# Nanobody side chains at a site on exodeoxyribonuclease III

Target, exodeoxyribonuclease III from Betaproteobacteria (possibly a single domain): MPKIVSANLNGIRSAAKKGFFEWLQKEAPDFVCVQELKAQAADMTEDFLAPAGYVGHFHYAQKKGYSGVGVYSRRQPDSVRIGFGNTEFDDEGRYVECDYGDLTVISVFGRSCCWLF

Starting nanobody: QVQLQESGGGLVQAGGSLRLSCAASEHISSIVILGWFRQAPGKEREFVAAILVRSGNTYYADSVKGRFTISRDNAKRTQYLQMSSLKPEDTAVYYCAAMDMLADSPRPDGFDYWGQGTQVTVSS

A model of the two together, with the target as the first chain:
Amino acid sequence: MPKIVSANLNGIRSAAKKGFFEWLQKEAPDFVCVQELKAQAADMTEDFLAPAGYVGHFHYAQKKGYSGVGVYSRRQPDSVRIGFGNTEFDDEGRYVECDYGDLTVISVFGRSCCWLF
Amino acid sequence: QVQLQESGGGLVQAGGSLRLSCAASEHISSIVILGWFRQAPGKEREFVAAILVRSGNTYYADSVKGRFTISRDNAKRTQYLQMSSLKPEDTAVYYCAAMDMLADSPRPDGFDYWGQGTQVTVSS
């Protein structure tokens, strides 16, 4: 069974200072759904985008320091859908869907875990 | 607030087919997953099928793969479960459900809106 974690970061830069990426390396879950990035693409360092052993995919809010969700995984997805495809709702960074063929992981704001199929 | 209503249940012979419908009382543009669940007497409710609204990808419980098809009609606020090759083991109350990414008090297990259920009975 895959090991899956959902984590509300309350700011990815703050979470990094508090040891999130050290935890990620030590516990090594197969998938991590993250919420409340509070960062935009320009704020993301290489260490945040692709920590060792992981690839990351993110949906950022348009508003700086606000919202945002993502998926870290130990394997590259076959396809990724970022955002819901609705401009009215996609400005808040609430939806990432990663399809790995044998399963799909979805990070949605406000949920305790990804949906696995 | 949002009401889901199933229809199309009934009595059918083994090997037969039924199409269940689920209509929503209003359009909600923030729905991200539509699903069907079922509950047989004395059993816990179990997952049957889901469709991801963004991608259109569909997923099925192993027990129904190849026999059931979930679909939706965006214009009519309706989702469907086409059931074929029905078995007595498929006898249950079937529920449609929806996940809303903007739900005010989102459920930790996912689905925020539920129908009242429709009975499917498969006789030999």

The site combined target strands bearing Tyr95, Glu97, Thr104 and Ile106 with loops bearing Phe84, Phe89 and Arg111. All three of the nanobody's binding loops, or CDRs, reached it. Numbering is sequential along each chain and follows no antibody scheme.

All structures and effects on binding were computed, not measured. Each trial started from the best design so far, the current lead.

## CDR2 and the margins of the interface

Trial 1 made Arg54Lys in CDR2. The arginine lay against target Arg81, Phe84, Gly85 and Tyr95 and hydrogen-bonded to the backbone of Gly83 and Phe84. Modeling suggested that the binder lost affinity, so the starting design stayed. The variant could not be placed reliably, but positive charge alone was apparently no substitute for arginine's shape and contacts.

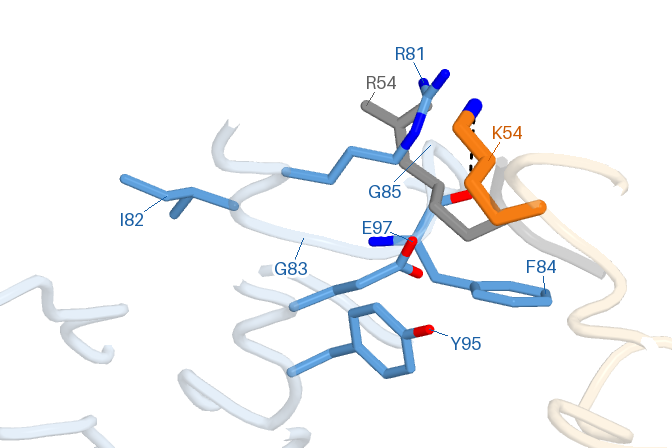
Arg54Lys beside target Arg81, Gly83, Phe84 and Tyr95, with the old side chain gray, the new one orange and target residues blue. In every panel, a dashed line is a polar contact in that particular model; the discussion ignores those that don't recur across predictions.

Trial 2 made Ile31Thr in CDR1, where the isoleucine only grazed target Phe84. Predicted engagement was essentially unchanged, and the replacement was not kept. Threonine grazed the same ring, suggesting that this position contributed little.

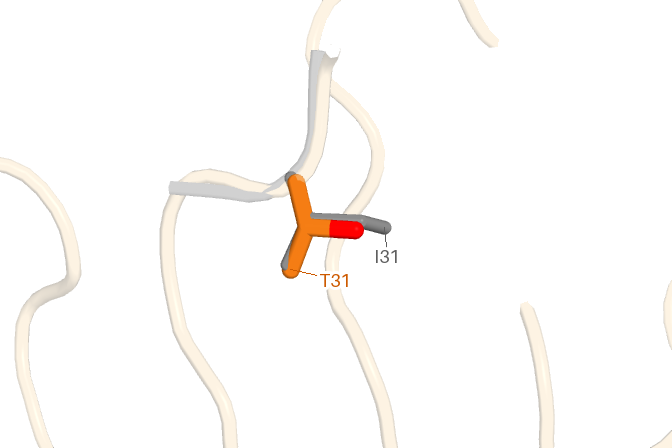
Ile31Thr, with no target residue near enough to draw.

Trial 3 made Ser105Ala at a CDR3 position with no lasting target contact. With alanine in place, the target was predicted to be engaged better, and this became the current lead. Alanine also stayed off the target, but binder Tyr59 now reached target Leu116 and binder Met101 reached target Val108, while binder Phe111 left target Trp115. The benefit was presumably indirect, perhaps through loop shape.

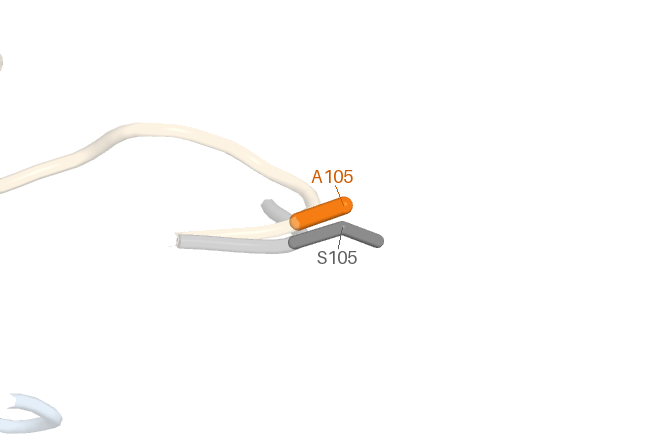
Ser105Ala, with no target residue within drawing range.

## The strand surface and the Arg111 loop

Trial 4 made Leu52Met in CDR2, where leucine rested on target Glu97, Ile106 and Leu116. With the current lead as the baseline, computed affinity fell sharply, and leucine stayed. Methionine touched target Phe117 instead, and the recently gained contacts of binder Tyr59 and Met101 disappeared. A flexible, unbranched chain may have seated the binder less well on these strands.

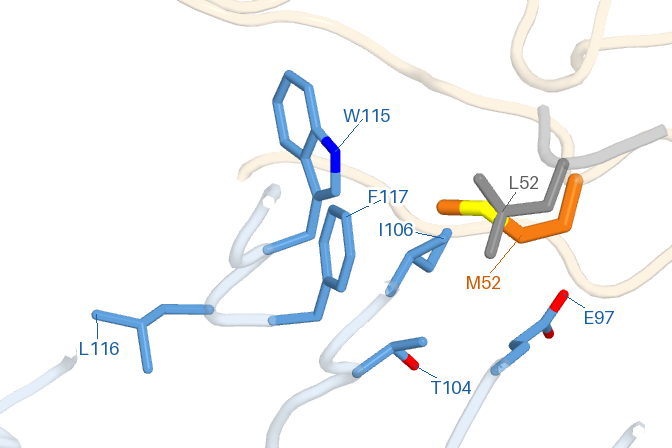
Leu52Met with target Glu97, Ile106, Leu116 and Phe117.

Trial 5 combined Met99Asp/Arg107Asn/Phe111Tyr in CDR3. The methionine lay against target Arg111 and Cys114, the arginine brushed target Arg111, and the phenylalanine had no persistent partner. Predicted binding came back greatly weakened, and the set was dropped. No dependable pose emerged. Putting a charge where methionine had packed may have been costly, but no single replacement could be blamed.

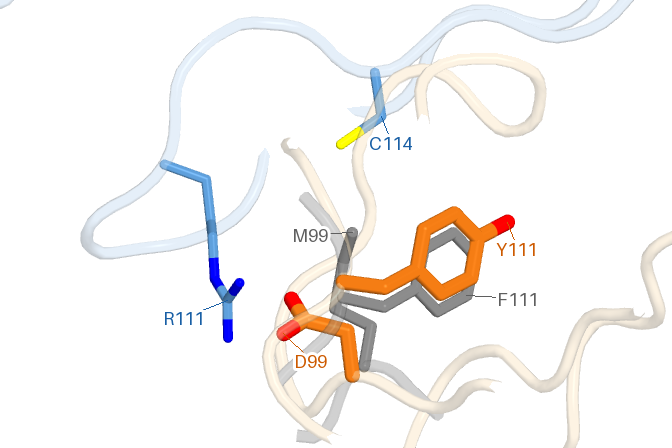
Met99Asp and Phe111Tyr, overlaid on the earlier design's pose, near target Arg111 and Cys114.

Trial 6 combined Leu52Phe/Asp100Ile/Pro108Thr. The leucine contacted target Glu97, Ile106 and Leu116, the aspartate's backbone hydrogen-bonded to target Arg111, and the proline made no lasting contact. Judged against the current lead, the set conferred no clear change in predicted binding and was not adopted.

Phenylalanine retained leucine's partners and added target Thr104, suggesting that a ring could cover the patch methionine had left. Isoleucine preserved the bond to target Arg111, which needed no particular side chain, and threonine's backbone bonded there too. Binder Leu102 and Pro106 lost contacts, so gains and losses may have canceled.

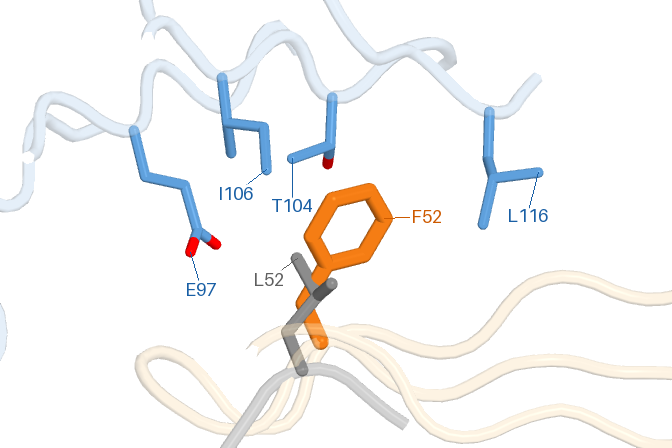
Leu52Phe with target Glu97, Thr104, Ile106 and Leu116.

## Around target Phe84 and Phe89

Trial 7 combined Ser30Asn/Ile31Gly/Pro106Leu. The serine sat against target Phe89, the isoleucine skimmed Phe84, and the proline leaned on Arg111. Modeling suggested a large loss of affinity, and all three were discarded. Without a trustworthy pose, the cause remained open, although adding glycine and removing proline could each loosen a loop.

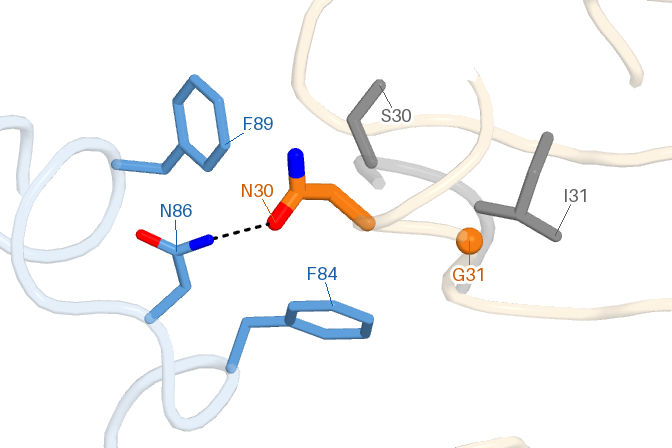
Ser30Asn and Ile31Gly near target Phe84, Asn86 and Phe89.

Trial 8 made Met101Leu in CDR3, where methionine nestled among target Phe84, Phe89, Tyr95 and Val108. Modeled engagement persisted at about the same level, and methionine was retained. Leucine kept Phe84 and Tyr95 but traded the others for packing and a backbone hydrogen bond with target Arg94. This hydrophobic patch seemed to accept more than one shape.

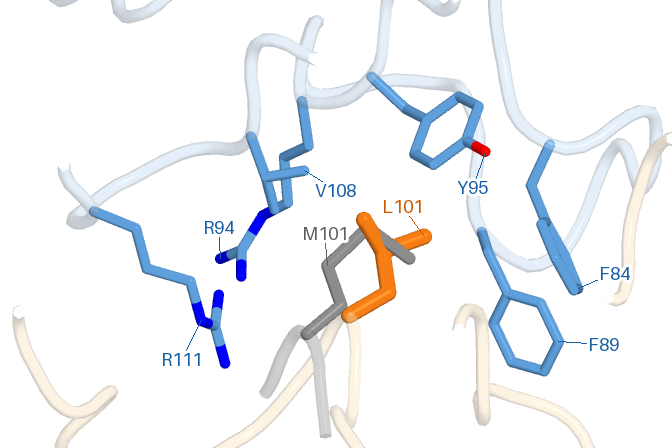
Met101Leu among target Phe84, Phe89, Arg94, Tyr95 and Val108.

## Polar and aromatic neighbors of CDR2

Trial 9 combined Val32Ile/Asn57Lys/Phe111Trp. The valine touched target Phe84 and Tyr95, the asparagine hydrogen-bonded to target Asp99, and the phenylalanine had no stable contact. With these in place, predicted binding improved, and the variant became the current lead.

Lysine formed a salt bridge with target Asp99 and a hydrogen bond to the Gly101 backbone, while nearby binder Tyr59 gained contacts with target Leu103 and Thr104. Isoleucine kept valine's partners, and tryptophan found no steady one. The charge pairing was a plausible contributor, but it was never tested alone.

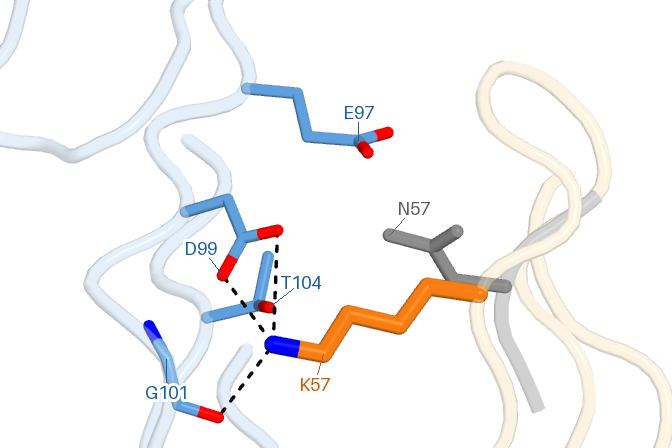
Asn57Lys with target Glu97, Asp99, Gly101 and Thr104.

Trial 10 made Arg54Leu. The arginine still contacted target Arg81, Phe84 and Tyr95 and bonded to the backbone of Gly83 and Phe84. Computed affinity stayed near the current lead's baseline, so arginine remained. Leucine kept the packing without the hydrogen bonds. Relief of repulsion from target Arg81 may have offset that loss, a benefit lysine could not have offered in the earlier background.

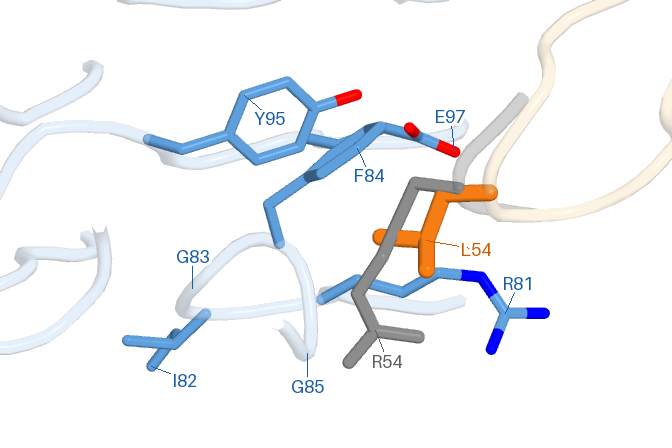
Arg54Leu beside target Arg81, Gly83, Phe84 and Tyr95.

Trial 11 combined Arg54Leu/Met101Leu/Ala103Leu. The arginine had the contacts just described, the methionine touched target Phe84, Phe89 and Val108, and the alanine just reached target Arg111. The prediction was weaker binding, and the set was left behind.

Binder Leu54 lacked the contact with target Tyr95, Leu101 exchanged target Val108 for Tyr95, and the leucine at 103 remained marginal. Either that leucine was unfavorable, or replacements tolerated separately became costly together around target Phe84.

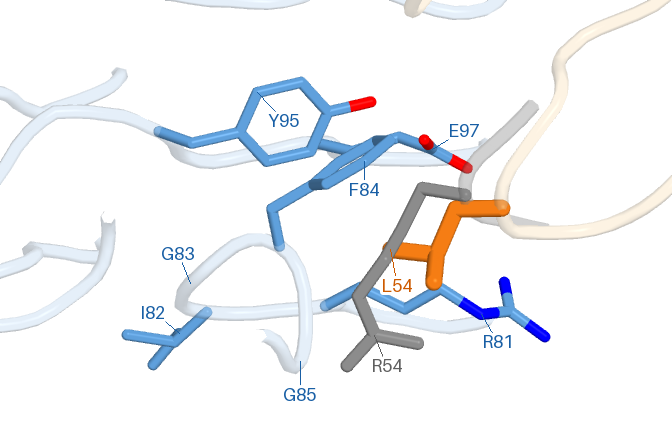
Arg54Leu in the triple variant, with target Arg81, Phe84 and Tyr95.

## Between target Tyr95 and Arg111

Trial 12 made Ile32Tyr in CDR1, where isoleucine rested against target Phe84 and Tyr95. Judged against the current lead, it conferred improved predicted binding and was carried forward. Tyrosine kept both partners, extended to target Val108 and Arg111, and hydrogen-bonded to the latter. Binder Ile33 also gained target Ile106. A long aromatic side chain with a polar tip probably suited this hydrophobic surface and its charged border.

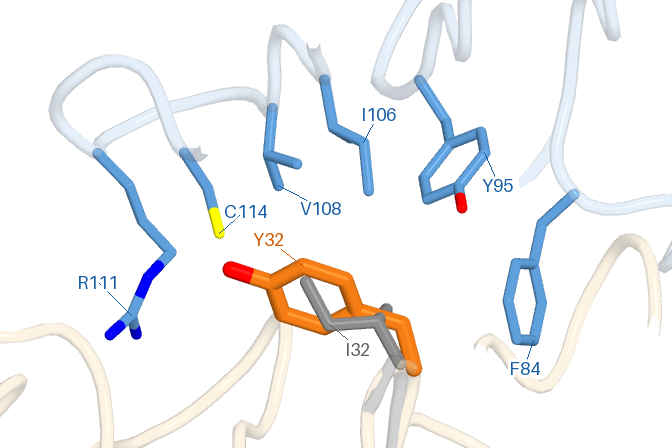
Ile32Tyr with target Phe84, Tyr95, Val108 and Arg111.

Trial 13 made Pro106Leu, at a proline that by now only brushed target Arg111. Modeling suggested that the binder lost affinity, so proline stayed. Leucine made no sustained contact, binder Ile33 lost target Ile106, and binder Met101 lost target Phe89. Proline probably helped shape CDR3, which would also fit trial 7.

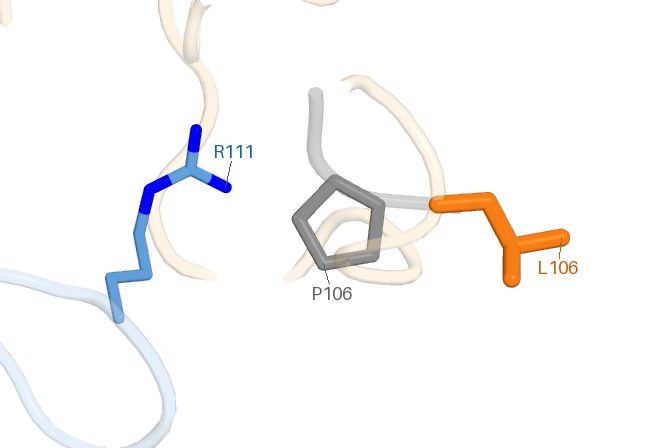
Pro106Leu near target Arg111.

Trial 14 made Tyr32Val, restoring the starting residue where tyrosine spanned target Phe84, Tyr95, Val108 and Arg111. Predicted engagement waned steeply, and tyrosine was kept. Valine reached only Phe84 and Tyr95, while binder Ile33 and Ala50 shifted from target Leu116 toward Phe117. This supported the inference that tyrosine's reach helped seat the binder.

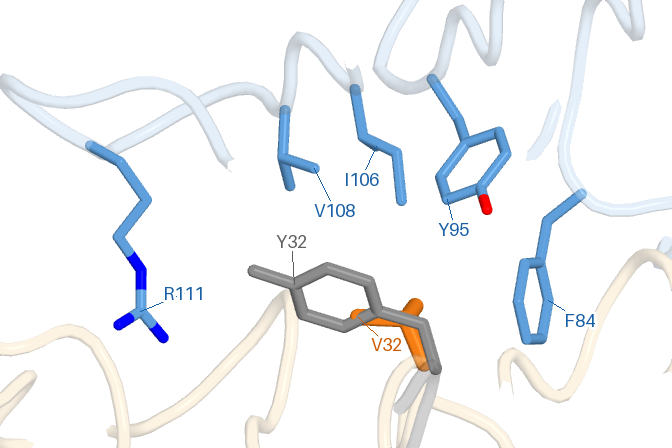
Tyr32Val with target Phe84, Tyr95, Val108 and Arg111.

Trial 15 made Met101Phe, where methionine contacted target Phe84, Phe89 and Val108. Computed affinity remained about at baseline, and the current lead stood. Phenylalanine touched the same residues, again suggesting tolerance for hydrophobic shapes. Binder Tyr32 gained target Ile106 as binder Ile33 lost it, and the tyrosine let go of target Arg111, so that hydrogen bond was apparently not essential.

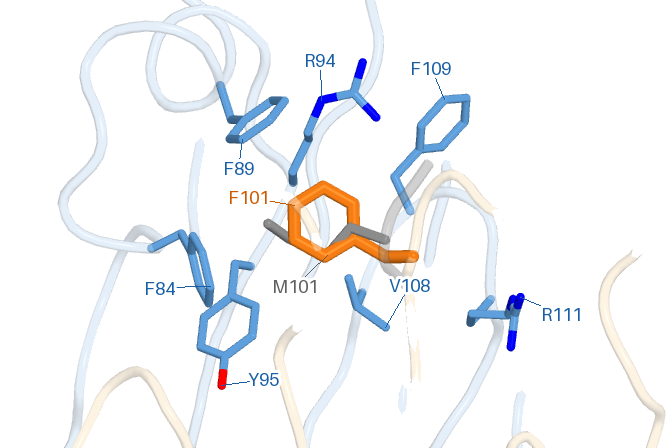
Met101Phe among target Phe84, Phe89, Val108 and Arg111.

## The interface as a whole

The best design came from trial 12 and carried Val32Tyr/Asn57Lys/Ser105Ala/Phe111Trp. It was predicted to bind far better than the start, with a confidently modeled interface.

Final sequence: QVQLQESGGGLVQAGGSLRLSCAASEHISSIYILGWFRQAPGKEREFVAAILVRSGKTYYADSVKGRFTISRDNAKRTQYLQMSSLKPEDTAVYYCAAMDMLADAPRPDGWDYWGQGTQVTVSS

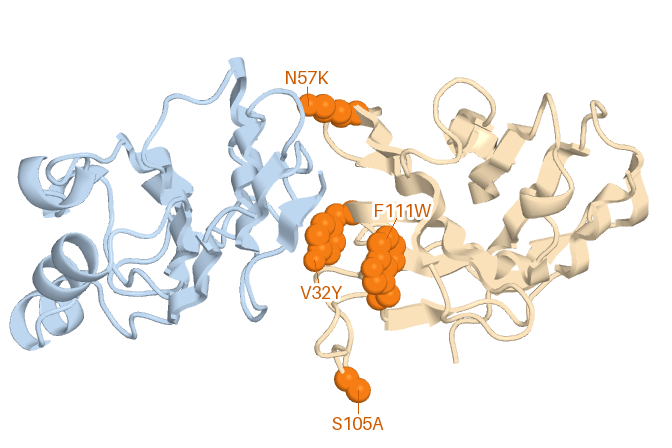
The final complex, with the target pale blue, the binder pale orange and side chains that differ from the start as orange spheres.

The predictions favored hydrophobic cover for target Phe84, Phe89, Tyr95 and Val108, supplied by tyrosine at binder position 32 and methionine, leucine or phenylalanine at 101. Over target Ile106 and Leu116 they favored leucine at 52, with phenylalanine tolerated in combination. Binder Lys57 paired with target Asp99 as part of a favorable set, and position 54 accepted arginine or leucine. Binder Tyr59 on target Thr104 and binder Asp112 on target Arg111 also belonged to the interface but were never varied. Away from direct contact, the models preferred Ala105 and Pro106 in CDR3.

The predictions argued against valine at binder position 32, methionine at 52, lysine at 54 and leucine at 106. They also disfavored the combined replacements of trials 5, 7 and 11, so even individually tolerated changes would need checking again as part of a set.